Student: How does a small helical binder grip a surface that mixes greasy side chains with charged and polar ones? The target is a GRF-type domain-containing protein from Brassica.

Target sequence: MSSSSCVSRNSHKRRLNAERGTPKQCWCGEPCYISTSGTFTNPGRLYYCCGKGYNKRHLFKWADDCLVEEVDDINSLISGMNKDISEFRLNVAQLEKEIEVMKTASEGKGEE

Starting binder: SKLQKEIIRRLMPIQKIVDKQFPGSPNAKKFKKLVKQYAKIEDSESESFVKALEKIVKVLIKILKERNQ

Structure prediction before any mutation:
């Protein structure tokens, strides 16, 4: 249990409620809200919740857990960009080799 | 650039959460500055663009470690 006397917010339901990423609405159809925890164990910690309730049937997800998932997504984008840059560099290196071969062929055709 | 705009669109909600949950954090201030600098980069496909994003992610990871204290 992550909370003190307010553990009425059942952790097993919240694990099932939260899809990956930053939630946009509760599965009950209500828009989600950001609130600040006042509990002794999580003071000042932001979370997404539903206005209809705090029980296991409604959205609850810590905002910083959402940040972890967003960071992972951004890292995946960075990995793809680095791959694209590496492929571009290989293509440029290949073109430079082809240009050098053409120059050598031209110089060999000319008198040396 | 189209890719630069998309990444900024993802970074802005993150910045709002960081500012609210980690007030006064030197890393939160650094993150905000790096996002601003990132928005000024002219070539979205350059190595500078990627390096700037890598710096942003490193600072975000430091911020997330602060929540575990």
């Amino acid at each position: 249990m992550s909370s003190s006397s307010c553990v009425s917010r059942n952790s097993h339901k919240r694990r099932l409620n939260a899809e990956r990423g930053t939630p946009k609405q509760c599965w009950c159809g209500e828009p989600c809200y950001i609130s600040t925890s006042g509990t002794f164990t999580n003071p000042g910690r932001l979370y997404y919740c539903c206005g209809k309730g705090y029980n296991k049937r409604h959205l609850f997800k810590w905002a910083d857990d959402c940040l972890v998932e967003e960071v992972d997504d951004i890292n995946s984008l960075i990995s793809g960009m680095n791959k694209d840059i590496s492929e571009f560099r290989l293509n440029v290196a290949q073109l430079e080799k082809e240009i050098e071969v053409m120059k050598t062929a031209s110089e060999g055709k000319g008198e040396e | 650039s189209k890719l630069q705009k998309e990444i900024i669109r993802r970074l802005m909600p993150i910045q709002k959460i960081v500012d609210k949950q980690f007030p006064g954090s030197p890393n939160a201030k650094k993150f905000k500055k790096l996002v601003k600098q990132y928005a000024k980069i002219e070539d979205s496909e350059s190595e500078s663009f990627v390096k700037a994003l890598e710096k942003i992610v490193k600072v975000l990871i430091k911020i997330l470690k602060e929540r575990n204290q």

Tutor: It has to cover the greasy patches while leaving polar groups with partners or water. Here the binder's first and third helices lie along a helical stretch of the target and reach a neighbouring strand. All structures and binding changes we discuss are computed, not measured.

Student: How would swapping the binder's E to V at position 54 and L to V at position 64 change the interaction?

Tutor: It is predicted to weaken it greatly. On the third helix, E54 lies against target I78 and hydrogen-bonds to N82, while L64 meets target L67 and V68. Valine loses that hydrogen bond and has less reach, but either swap could be responsible. The mutant has no reliable placement, so its contacts are unknown.

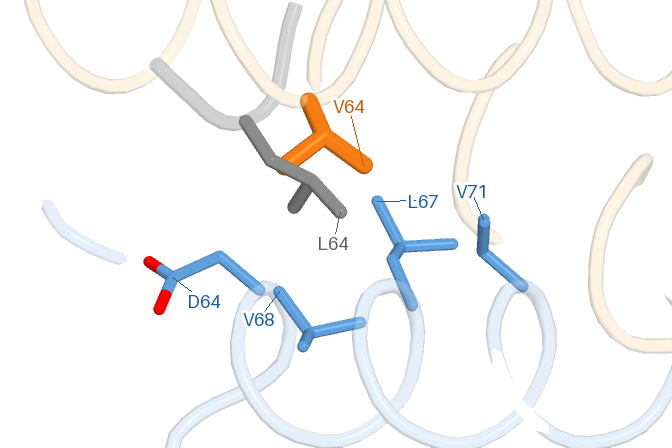
L to V at position 64 near target D64, L67, V68 and V71, with old side chains gray, new ones orange and target residues blue. Here and below, any dashes link polar atoms that lie close in one sampled model; the text counts only contacts that most of the models share.

Student: Does binding shift with V to S at position 18?

Tutor: It shifts downward in the prediction. V18, on the first helix, only grazes target L67, and the mutant's position is uncertain. Such light contact explains little; perhaps valine also supports the binder's fold.

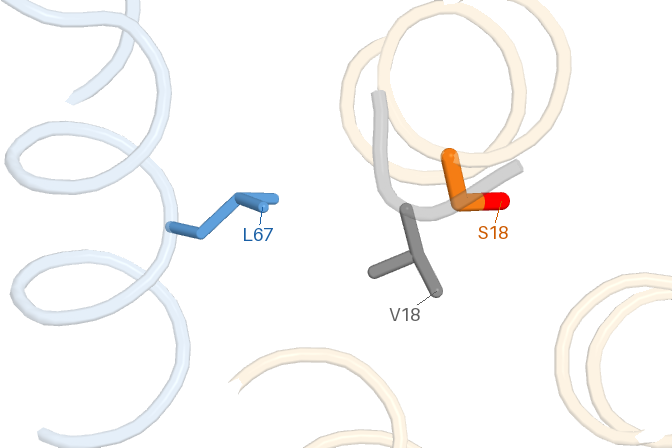
V to S at position 18, beside target L67.

Student: Evaluate E to H at position 45 against the working design.

Tutor: It probably matches it in predicted binding. Neither side chain at this loop position keeps contact with the target, so the starting binder remains our working design.

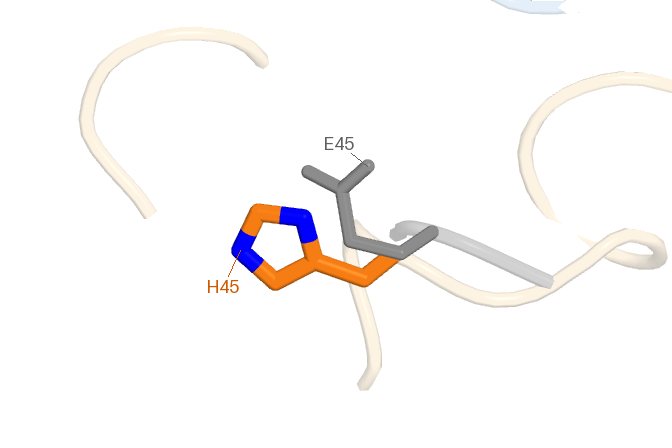
E to H at position 45, with no target residue near enough to draw.

Student: What would L to F at position 53 do?

Tutor: It would sharply weaken predicted binding. L53, on the third helix, rests against target I78 and M81. The mutant cannot be placed with confidence; a rigid ring may be too bulky there.

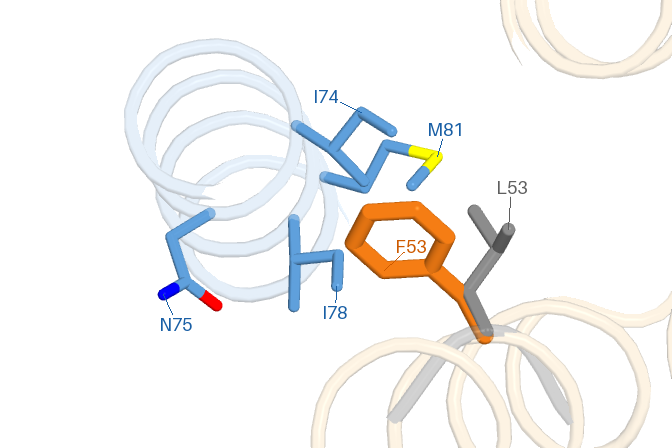
L to F at position 53, overlaid on the earlier pose, with target I74, N75, I78 and M81.

Student: Is there a shift with Q to Y at position 21 together with L to F at position 53?

Tutor: Predicted binding falls a long way, with no dependable pose. Q21, on the first helix, touches target L46 and hydrogen-bonds to D64. Tyrosine might disturb that, but F53 alone already causes a large drop, so we cannot judge Y21.

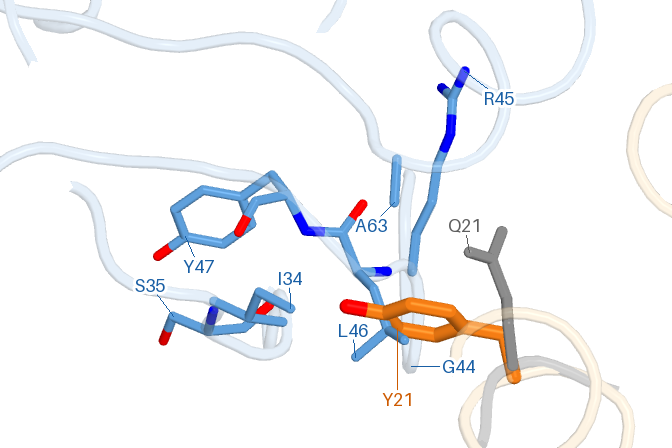
Q to Y at position 21, overlaid on the earlier pose, near target R45, L46 and A63.

Student: How does L to I at position 53 compare?

Tutor: It is expected to underperform the working design, though less severely than phenylalanine. Its fit against target I78 and M81 is unresolved. Isoleucine is leucine's size but branches nearer the backbone, which suggests that shape matters as well as greasiness.

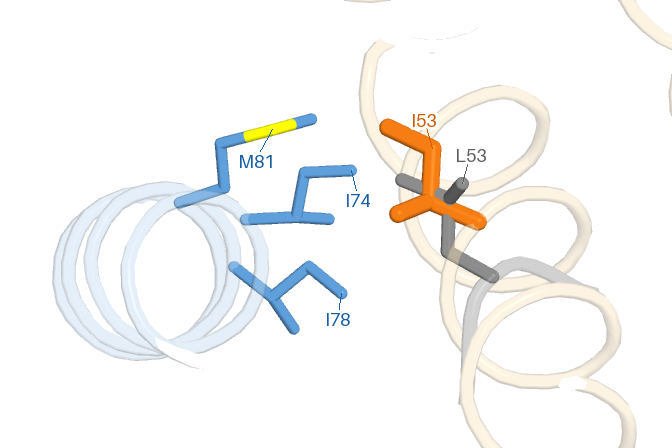
L to I at position 53, with target I74, I78 and M81.

Student: How would L to F at position 64 affect the interaction?

Tutor: It would weaken it greatly in the model, leaving no trustworthy pose. Leucine's fit against target L67 and V68 may leave little room for a ring.

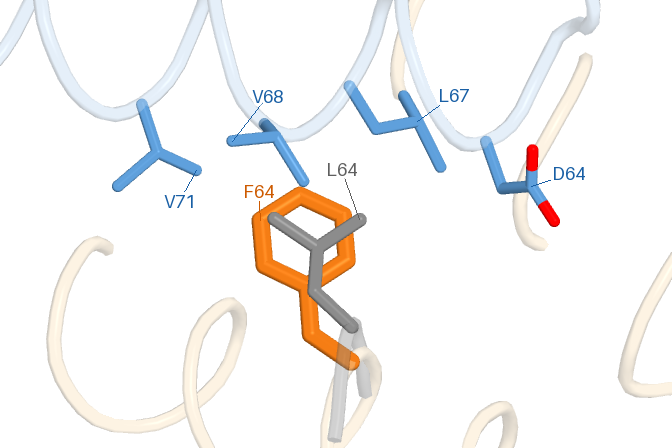
L to F at position 64, with target D64, L67, V68 and V71.

Student: Does V to F at position 50 move binding?

Tutor: The prediction moves far downward. V50, on the third helix, touches target M81. The mutant's arrangement is unclear, but a much larger side chain could hold the helices apart.

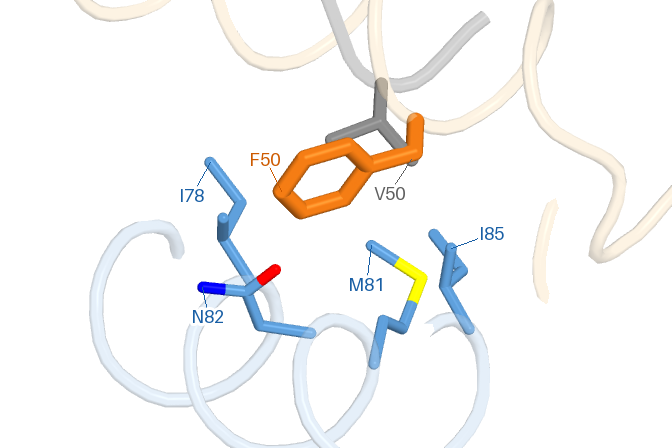
V to F at position 50, with target I78, M81, N82 and I85.

Student: Assess V to K at position 57 with L to F at position 64.

Tutor: That mutant is predicted to do far worse and has no settled pose. V57, on the third helix, contacts target I74 and I78, where a charge could be costly. But F64 is damaging alone, so lysine's effect is unknown.

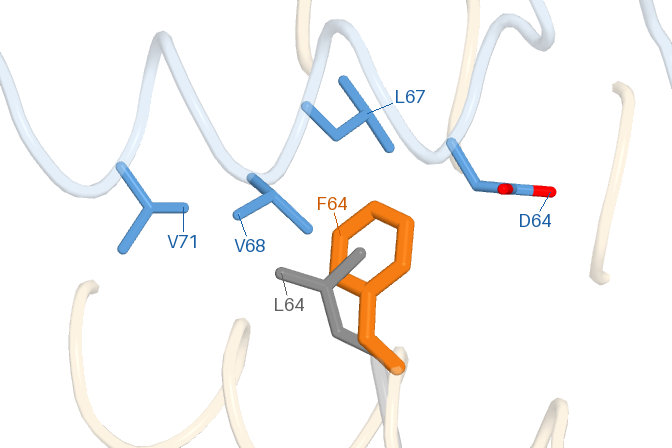
L to F at position 64, overlaid on the earlier pose, with target D64, L67, V68 and V71.

Student: Would I to V at position 61 change the interaction?

Tutor: It likely wouldn't change predicted binding. Both side chains just brush target V71 from the third helix, so the lost carbon seems to matter little. We still keep the starting binder.

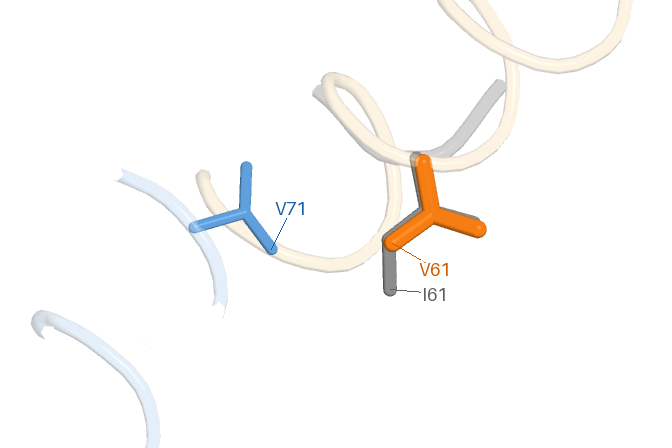
I to V at position 61, beside target V71.

Student: How does binding shift, if at all, with K to R at position 20?

Tutor: It shifts upward in the prediction. On the first helix, K20 scarcely reaches L46 on the target's strand, whereas R20 lies against it. Arginine keeps the charge, and its broad, flat tip may cover leucine better. This becomes the working design.

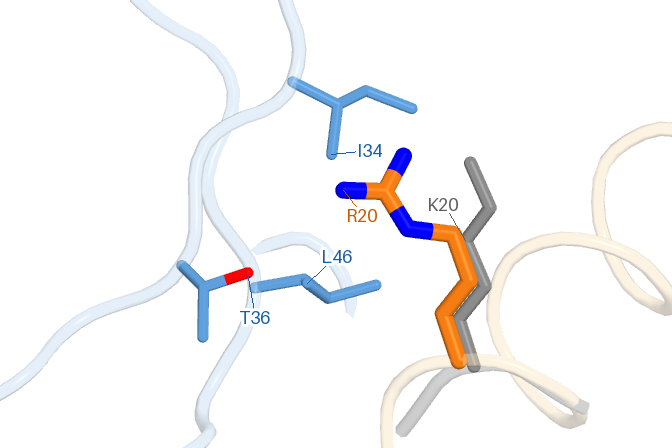
K to R at position 20, with target I34, T36 and L46.

Student: Evaluate R to M at position 20.

Tutor: Its predicted binding is poorer. Methionine touches target I34 as well as L46, but binder Q21 loses its contact with target R45 and its hydrogen bond to the L46 backbone. Extra greasy contact apparently does not repay that loss, so R20 stays.

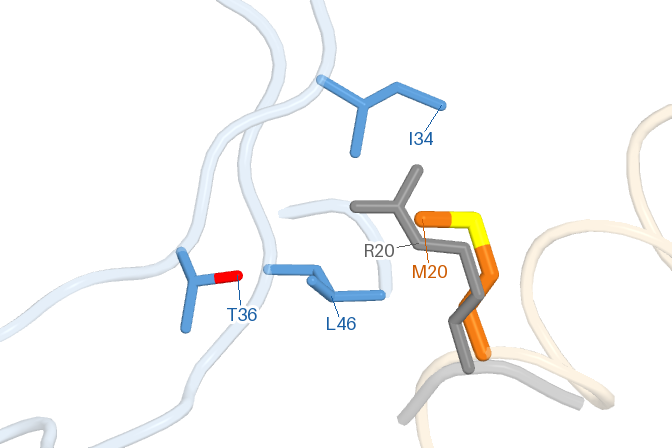
R to M at position 20, with target I34, T36 and L46.

Student: What would S to A at position 46 and E to Y at position 47 do?

Tutor: They would leave predicted binding about the same. At the start of the third helix, either residue at 46 only skims target I85. E47 touches I85 and forms a salt bridge with target R89, while Y47 leans on R89 instead. That may be an even trade, but neither swap is kept.

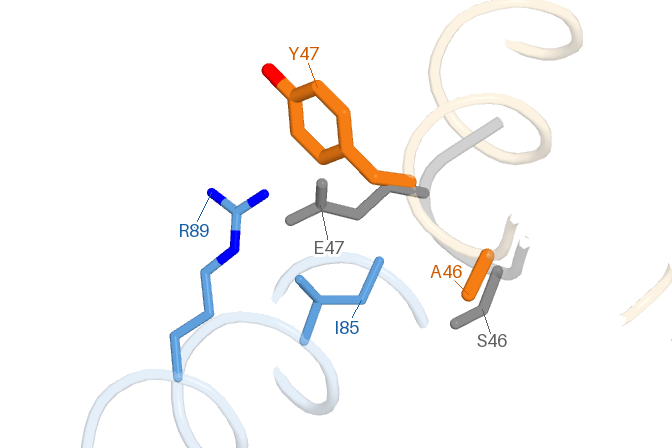
S to A at position 46 and E to Y at position 47, with target I85 and R89.

Student: Does Y to L at position 38 shift binding?

Tutor: It raises predicted binding, and we keep it. Neither residue at this second-helix position has lasting target contact. Elsewhere, binder I7 gains contact with target L77, and V57 loses contact with I78. The helices may settle differently, but the contacts do not clearly explain the gain.

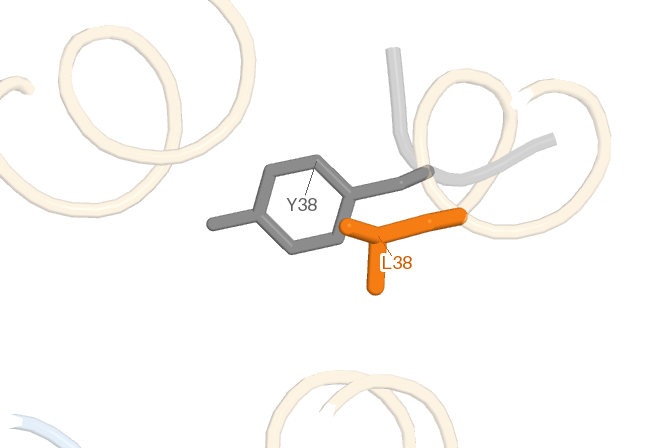
Y to L at position 38, with no target residue near enough to draw.

Student: Compare I to F at position 14 plus V to S at position 57 with the working design.

Tutor: The pair is predicted to outperform it, and both are carried forward. On the first helix, F14 keeps isoleucine's contacts with target L67 and E70 and adds C66. S57 trades valine's contact with target I74 for a hydrogen bond to N75.

Binder R10, L11 and L60 gain contact with target E70, I74 and L67 respectively, while binder I17 leaves A63 and L67. The ring may fill spare room and the hydroxyl may suit the polar asparagine, but neither swap can be credited separately.

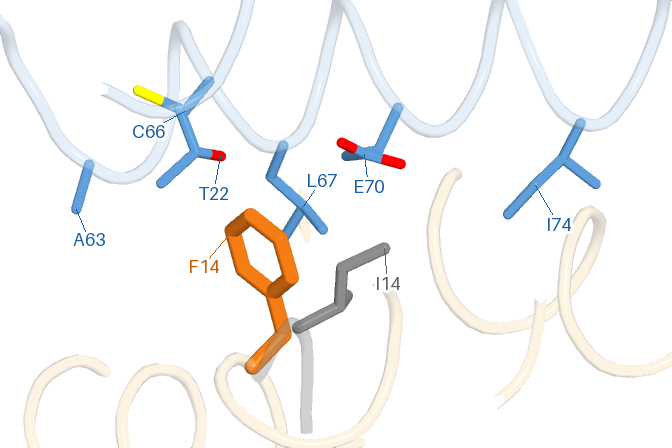
I to F at position 14, near target C66, L67 and E70.

Student: How would S to Q at position 46 change the interaction?

Tutor: It likely wouldn't alter predicted binding. Glutamine, like serine, only skims target I85. Binder I17 regains contact with target A63 without clear benefit, so S46 stays.

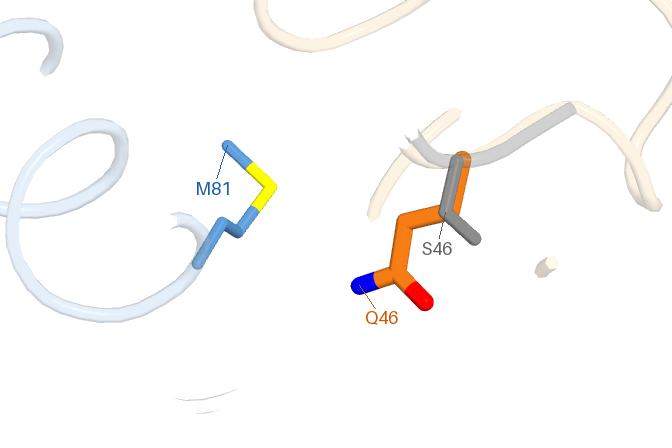
S to Q at position 46, near target M81.

Student: Which design is best overall?

Tutor: The one carrying F14, R20, L38 and S57. It has a confidently modelled interface and is predicted to bind far better than the start.

Final binder: SKLQKEIIRRLMPFQKIVDRQFPGSPNAKKFKKLVKQLAKIEDSESESFVKALEKISKVLIKILKERNQ

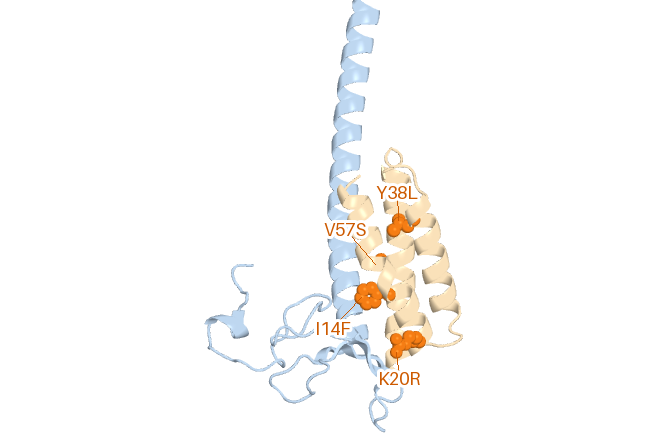
The whole final complex, with the target pale blue, the binder pale orange and changed side chains as orange spheres.

Student: What does this target want from a binder?

Tutor: The predictions favor closely fitted greasy side chains along its helix: binder V50 against target M81 and I85, L53 against I74 and I78, and L64 against L67 and V68. Binder L3, I7, L11 and L60 extend that cover. They also favor R20 over target L46, leucine at 38 away from the interface, and the combination of aromatic F14 with small, polar S57.

Polar partners complete the modelled interface. Binder Q21 hydrogen-bonds to target D64 and the L46 backbone, and E54 to N82. Binder R10 pairs with target E70 and D73, and R67 with D64 and D65, though these arginines are never swapped.

Binder positions 45, 46, 47 and 61 appear to tolerate the swaps tried. The predictions argue against phenylalanine at 50, 53 or 64, isoleucine at 53, serine at 18 and methionine at 20.